Changing a minibinder against nicotinamide-nucleotide amidase

The target is nicotinamide-nucleotide amidase from Sphingomonadales.

Target sequence: MAETLDGAIPESIVRKAHLVLESADGKGMMLATAESCTGGLLAALLTDVPGLSHVFERGFVAYSKSAKCDLLDIDRDKVEGCGAVSREIAIDMAEGALRRSGAEVALSITGFAGPGDEGDEEGLVHFACCRKGGAMTHREEHFGSIGREGVRKAALEVALDMMAGAVGE

Starting binder: MTLDEKVAAAQKIALEEFRKNKSVTLYFTDANGRRLSLSVAAKEDASDDDLPALLEVVARTTDSFVRRFYTA

All structures and binding effects described here are computed, not measured in a laboratory.

The first variant is T61E, in the binder's second helix, where threonine only grazes target T137. Predicted binding is improved. The glutamate rests against T137 and forms a salt bridge with target R139, so its reach and charge may both help. This variant becomes the parent sequence, on which further changes are made.

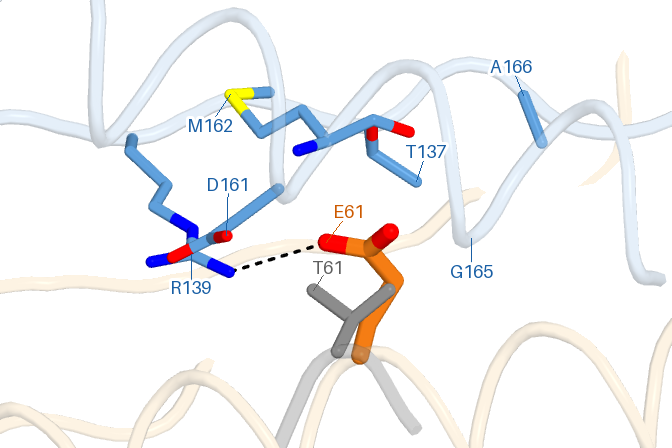
T61E near target T137 and R139, with the old side chain gray, the new one orange and target residues blue. These views use one predicted model apiece and draw its polar contacts as dashes; the description keeps to bonds found in a majority of the models.

D50K, in the same helix, replaces an aspartate that brushes target G133. The change is computed to be strongly favorable and is kept. Binder A46 now meets target G134, but the lysine lies near the positive target R131, and binder E61 loses its salt bridge. These contacts do not explain so large a gain.

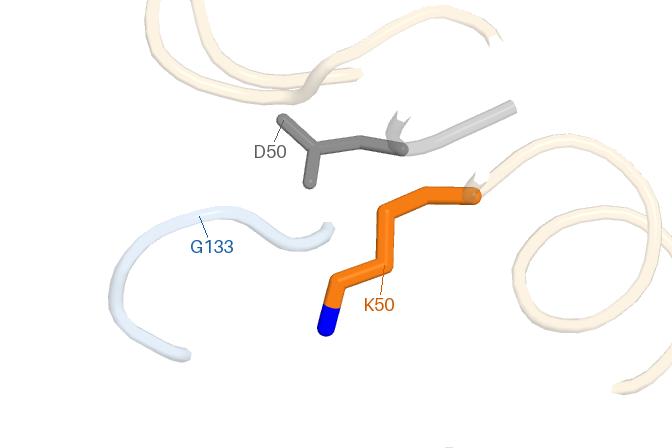
D50K beside target G133.

R35T falls in the binder's second strand, where arginine makes a backbone hydrogen bond to target H142. Predicted binding is essentially unchanged, and the parent sequence stays. Threonine makes the same bond, which suggests that the side chain matters little here.

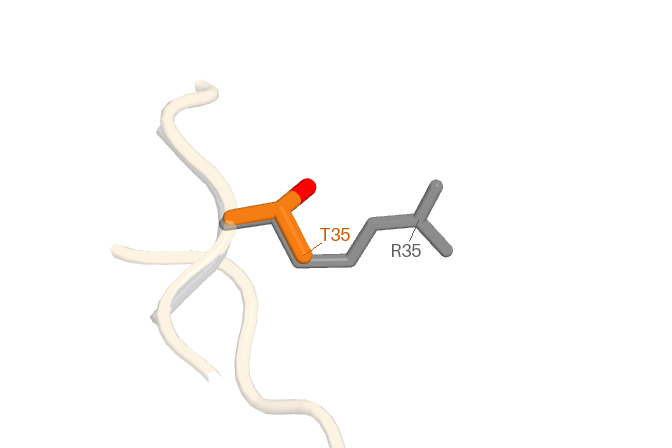
R35T, with no target residue close enough to show.

R68G removes a helix side chain that pairs with target E157, leans on target V158 and sits near the like-charged target R139. The variant comes out behind in the prediction. Glycine makes no lasting contact, and binder S64 loses its hydrogen bond to R139. The arginine's attractions apparently outweigh any repulsion.

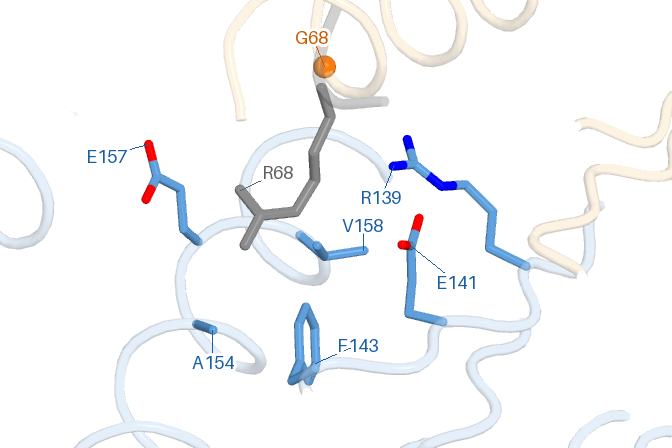
R68G with target R139, E157 and V158.

A41I changes a strand residue whose backbone hydrogen-bonds to that of target M136. The result is a poorer predicted binder. Isoleucine keeps the bond and adds packing against M136, but binder R68 loses its hold on target E157 and V158. The branched side chain may shift how the binder sits.

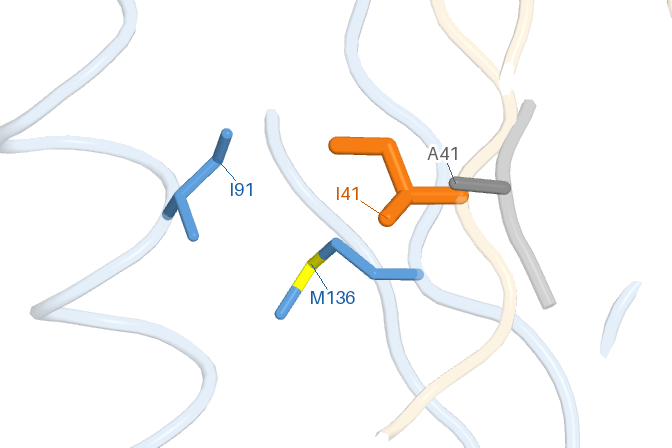
A41I near target I91 and M136.

K43G is in the loop after that strand. The lysine forms a salt bridge with target E95, lies against target R131, G134, A135 and M136, and shares a backbone hydrogen bond with G134. Predicted binding is greatly reduced. Glycine retains only the backbone bond, pointing to the lysine side chain as an anchor.

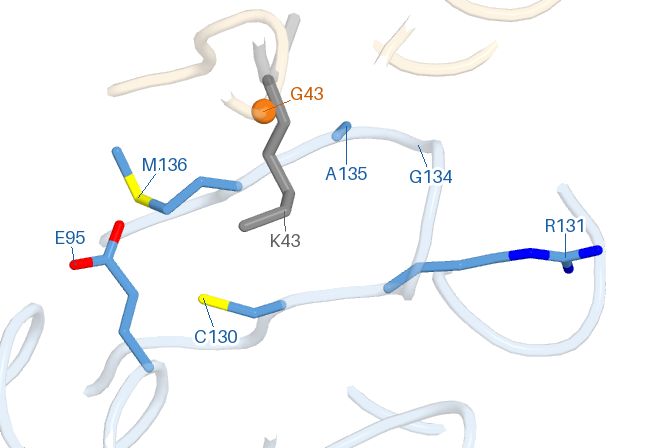
K43G among target E95, R131, G134, A135 and M136.

K50Y replaces the binder lysine near target R131. It is computed to be unfavorable. Tyrosine contacts target G134 and hydrogen-bonds to target E169, but binder A46 leaves G134, and binder R68 switches from target E157 to E141. The ring may make its contacts at the expense of more useful ones.

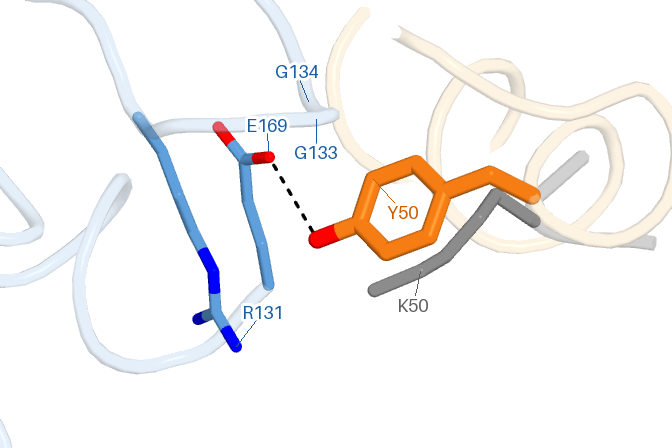
K50Y with target R131, G134 and E169.

A41G takes the methyl group off the alanine paired with the backbone of target M136. Predicted binding is reduced. The pairing survives, but binder L38 and F65 both lose contact with target R139. Glycine's flexibility probably makes the strand less steady.

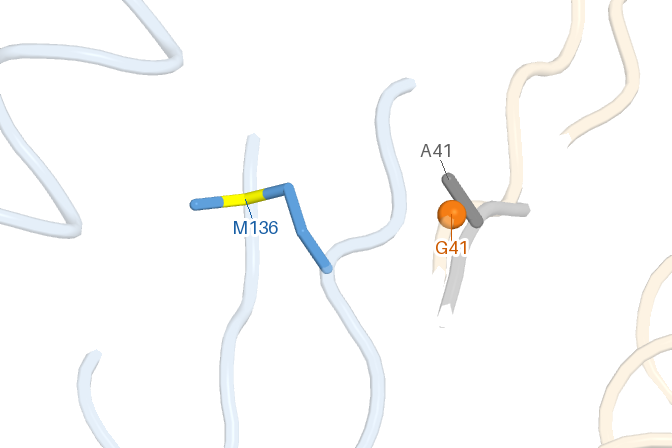
A41G beside target M136.

A46Q lengthens a loop residue that nestles against target G134. In the prediction, it falls behind the parent sequence. Glutamine hydrogen-bonds to the backbone of target G133, while binder K43 loses its backbone bond and packing with G134. A small residue seems to let the two loops fit more closely.

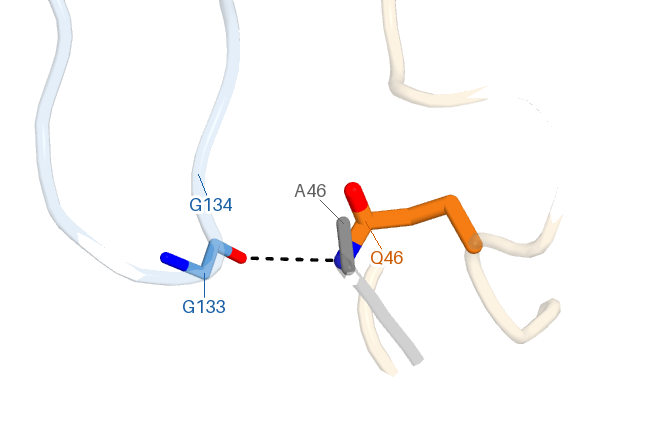
A46Q next to target G133 and G134.

L36V shortens a strand side chain lying against target E141 and H142. This variant is a poorer predicted binder. Valine touches E141 but not H142, and binder V40 parts from target T137. Leucine's extra reach likely helps seat the strand.

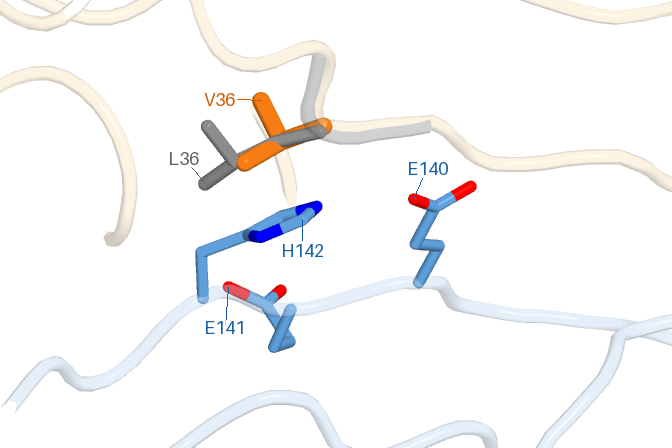
L36V alongside target E140, E141 and H142.

S64R replaces a helix serine that hydrogen-bonds to target R139. The prediction comes out about level, so serine stays. Arginine only skims target D161, A164 and G165, while binder R60 gains a hydrogen bond to the G165 backbone, perhaps offsetting what is lost.

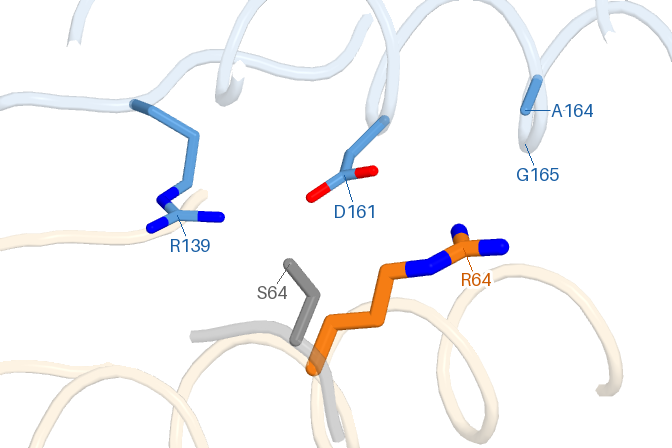
S64R near target R139, D161, A164 and G165.

K43D reverses the charge of the loop lysine that pairs with target E95 and lies along target G134 to M136. The change is computed to be highly unfavorable. Like glycine, aspartate keeps only the backbone bond to G134. Both probably lack the length for the packing and the positive charge for the salt bridge.

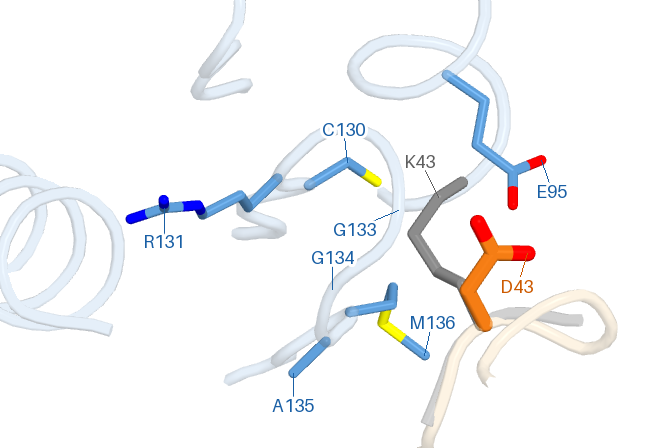
K43D among target E95, G134, A135 and M136.

L54A trims a helix leucine that covers target G134 and A135. Predicted binding drops sharply. Alanine has no stable contact with the target, and binder K43 loses its backbone bond to G134 and some packing. The leucine's nonpolar bulk appears to fill this spot and support the neighboring loop.

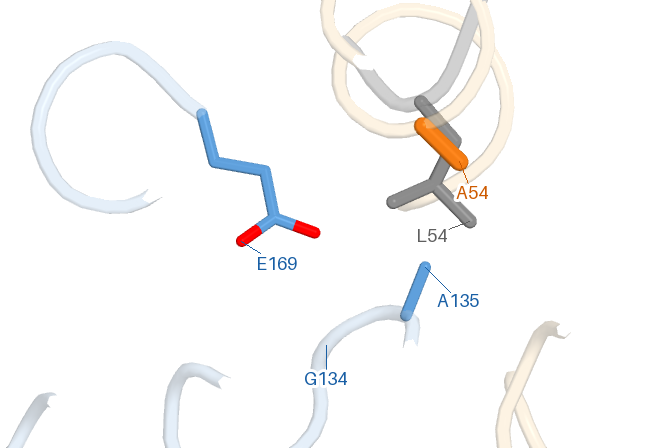
L54A with target G134, A135 and E169.

V57H, a helical turn further along, replaces a valine resting against target E169. The variant comes out far ahead in the prediction and becomes the parent sequence. Histidine fits against target G165, A166 and E169, hydrogen-bonding to E169 and to the backbone of the other two. Backbone carbonyls at the end of a helix often lack partners, which may be why a polar ring suits this site.

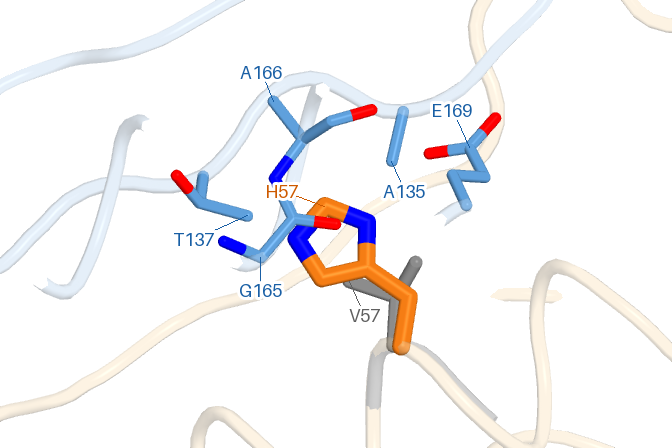
V57H near target G165, A166 and E169.

F65N swaps out a helix phenylalanine lying against target R139. It is a much poorer predicted binder. The variant cannot be placed reliably on the target, so its contacts are unknown. A small polar amide plausibly cannot replace the broad face that an aromatic ring offers an arginine.

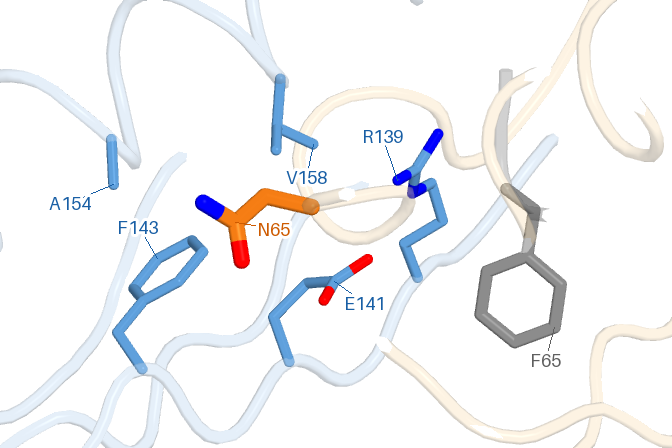
F65N laid onto the parent sequence's pose, near target R139, F143 and V158.

L38V shortens the strand leucine that also touches target R139. The change is computed to be roughly neutral and is not kept. Valine still reaches R139, so a smaller nonpolar side chain seems sufficient.

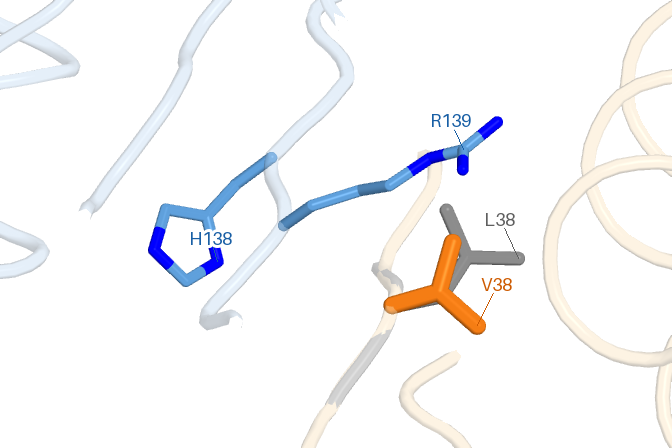
L38V beside target H138 and R139.

E61Y puts a ring where the binder's glutamate meets target T137. Predicted binding is greatly reduced. Tyrosine keeps that contact, reaches target M162 and hydrogen-bonds to the backbone of target H138. However, binder R34, L38 and A53 lose packing with target E121, R139 and E169, respectively, suggesting that the ring wedges other parts of the interface apart.

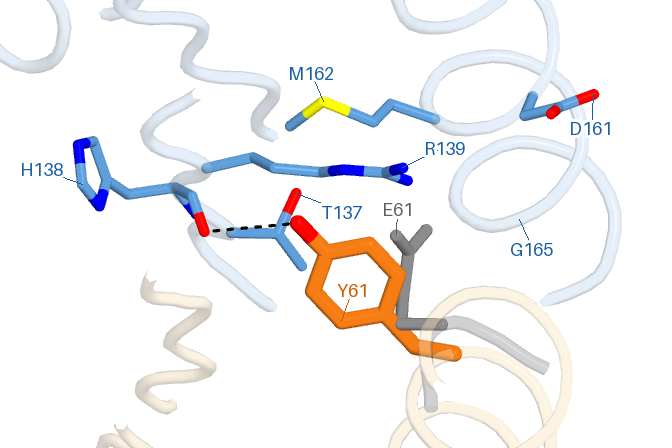
E61Y with target T137, H138, R139 and M162.

A41K places a long, charged side chain on the strand residue bonded to the backbone of target M136. Predicted binding is about the same, and alanine stays. The backbone bond persists with no new contacts. Lysine may be tolerated because it has neither isoleucine's branching near the backbone nor glycine's backbone freedom.

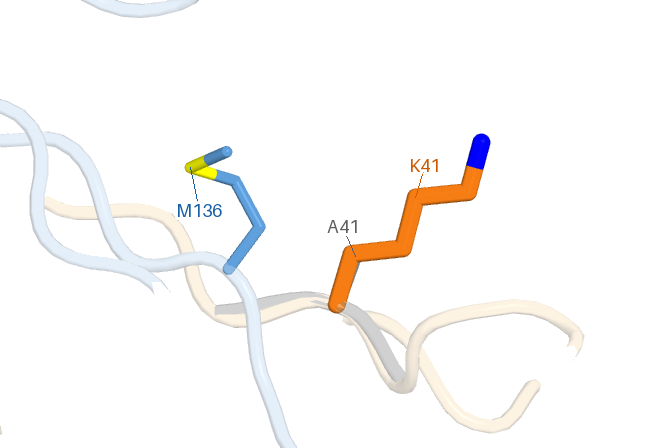
A41K beside target M136.

The best design overall carries T61E+D50K+V57H. It is a far better predicted binder than the starting sequence, and its interface is modelled with confidence.

Final binder: MTLDEKVAAAQKIALEEFRKNKSVTLYFTDANGRRLSLSVAAKEDASDDKLPALLEHVARETDSFVRRFYTA

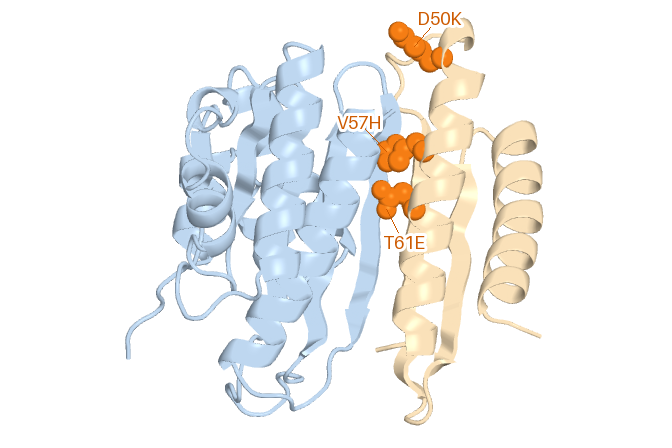
The final complex, with the target pale blue, the binder pale orange and the side chains of T61E+D50K+V57H as orange spheres.

Against this target, the predictions favor a binder strand, positions 35 to 41, that hydrogen-bonds through its backbone along target M136 to H142. Threonine at 35, valine at 38 and lysine at 41 are tolerated, while leucine is preferred to valine at 36. Around target G134 and A135, they favor a long lysine at binder position 43, a small alanine at 46 and a bulky, nonpolar leucine at 54. The K43 salt bridge to target E95 is absent from the final model, so its packing may matter as much as its charge.

Elsewhere on the binder helix, the predictions favor lysine at 50, a hydrogen-bonding histidine at 57, glutamate at 61, an aromatic ring at 65 against target R139, and arginine at 68 reaching target E157. They argue against shrinking binder residues 43, 54, 65 or 68, and against glycine or isoleucine at 41, glutamine at 46 and tyrosine at 50 or 61. Several of those larger side chains gain a local contact while the interface loses others, so each change is best judged across the whole binding surface.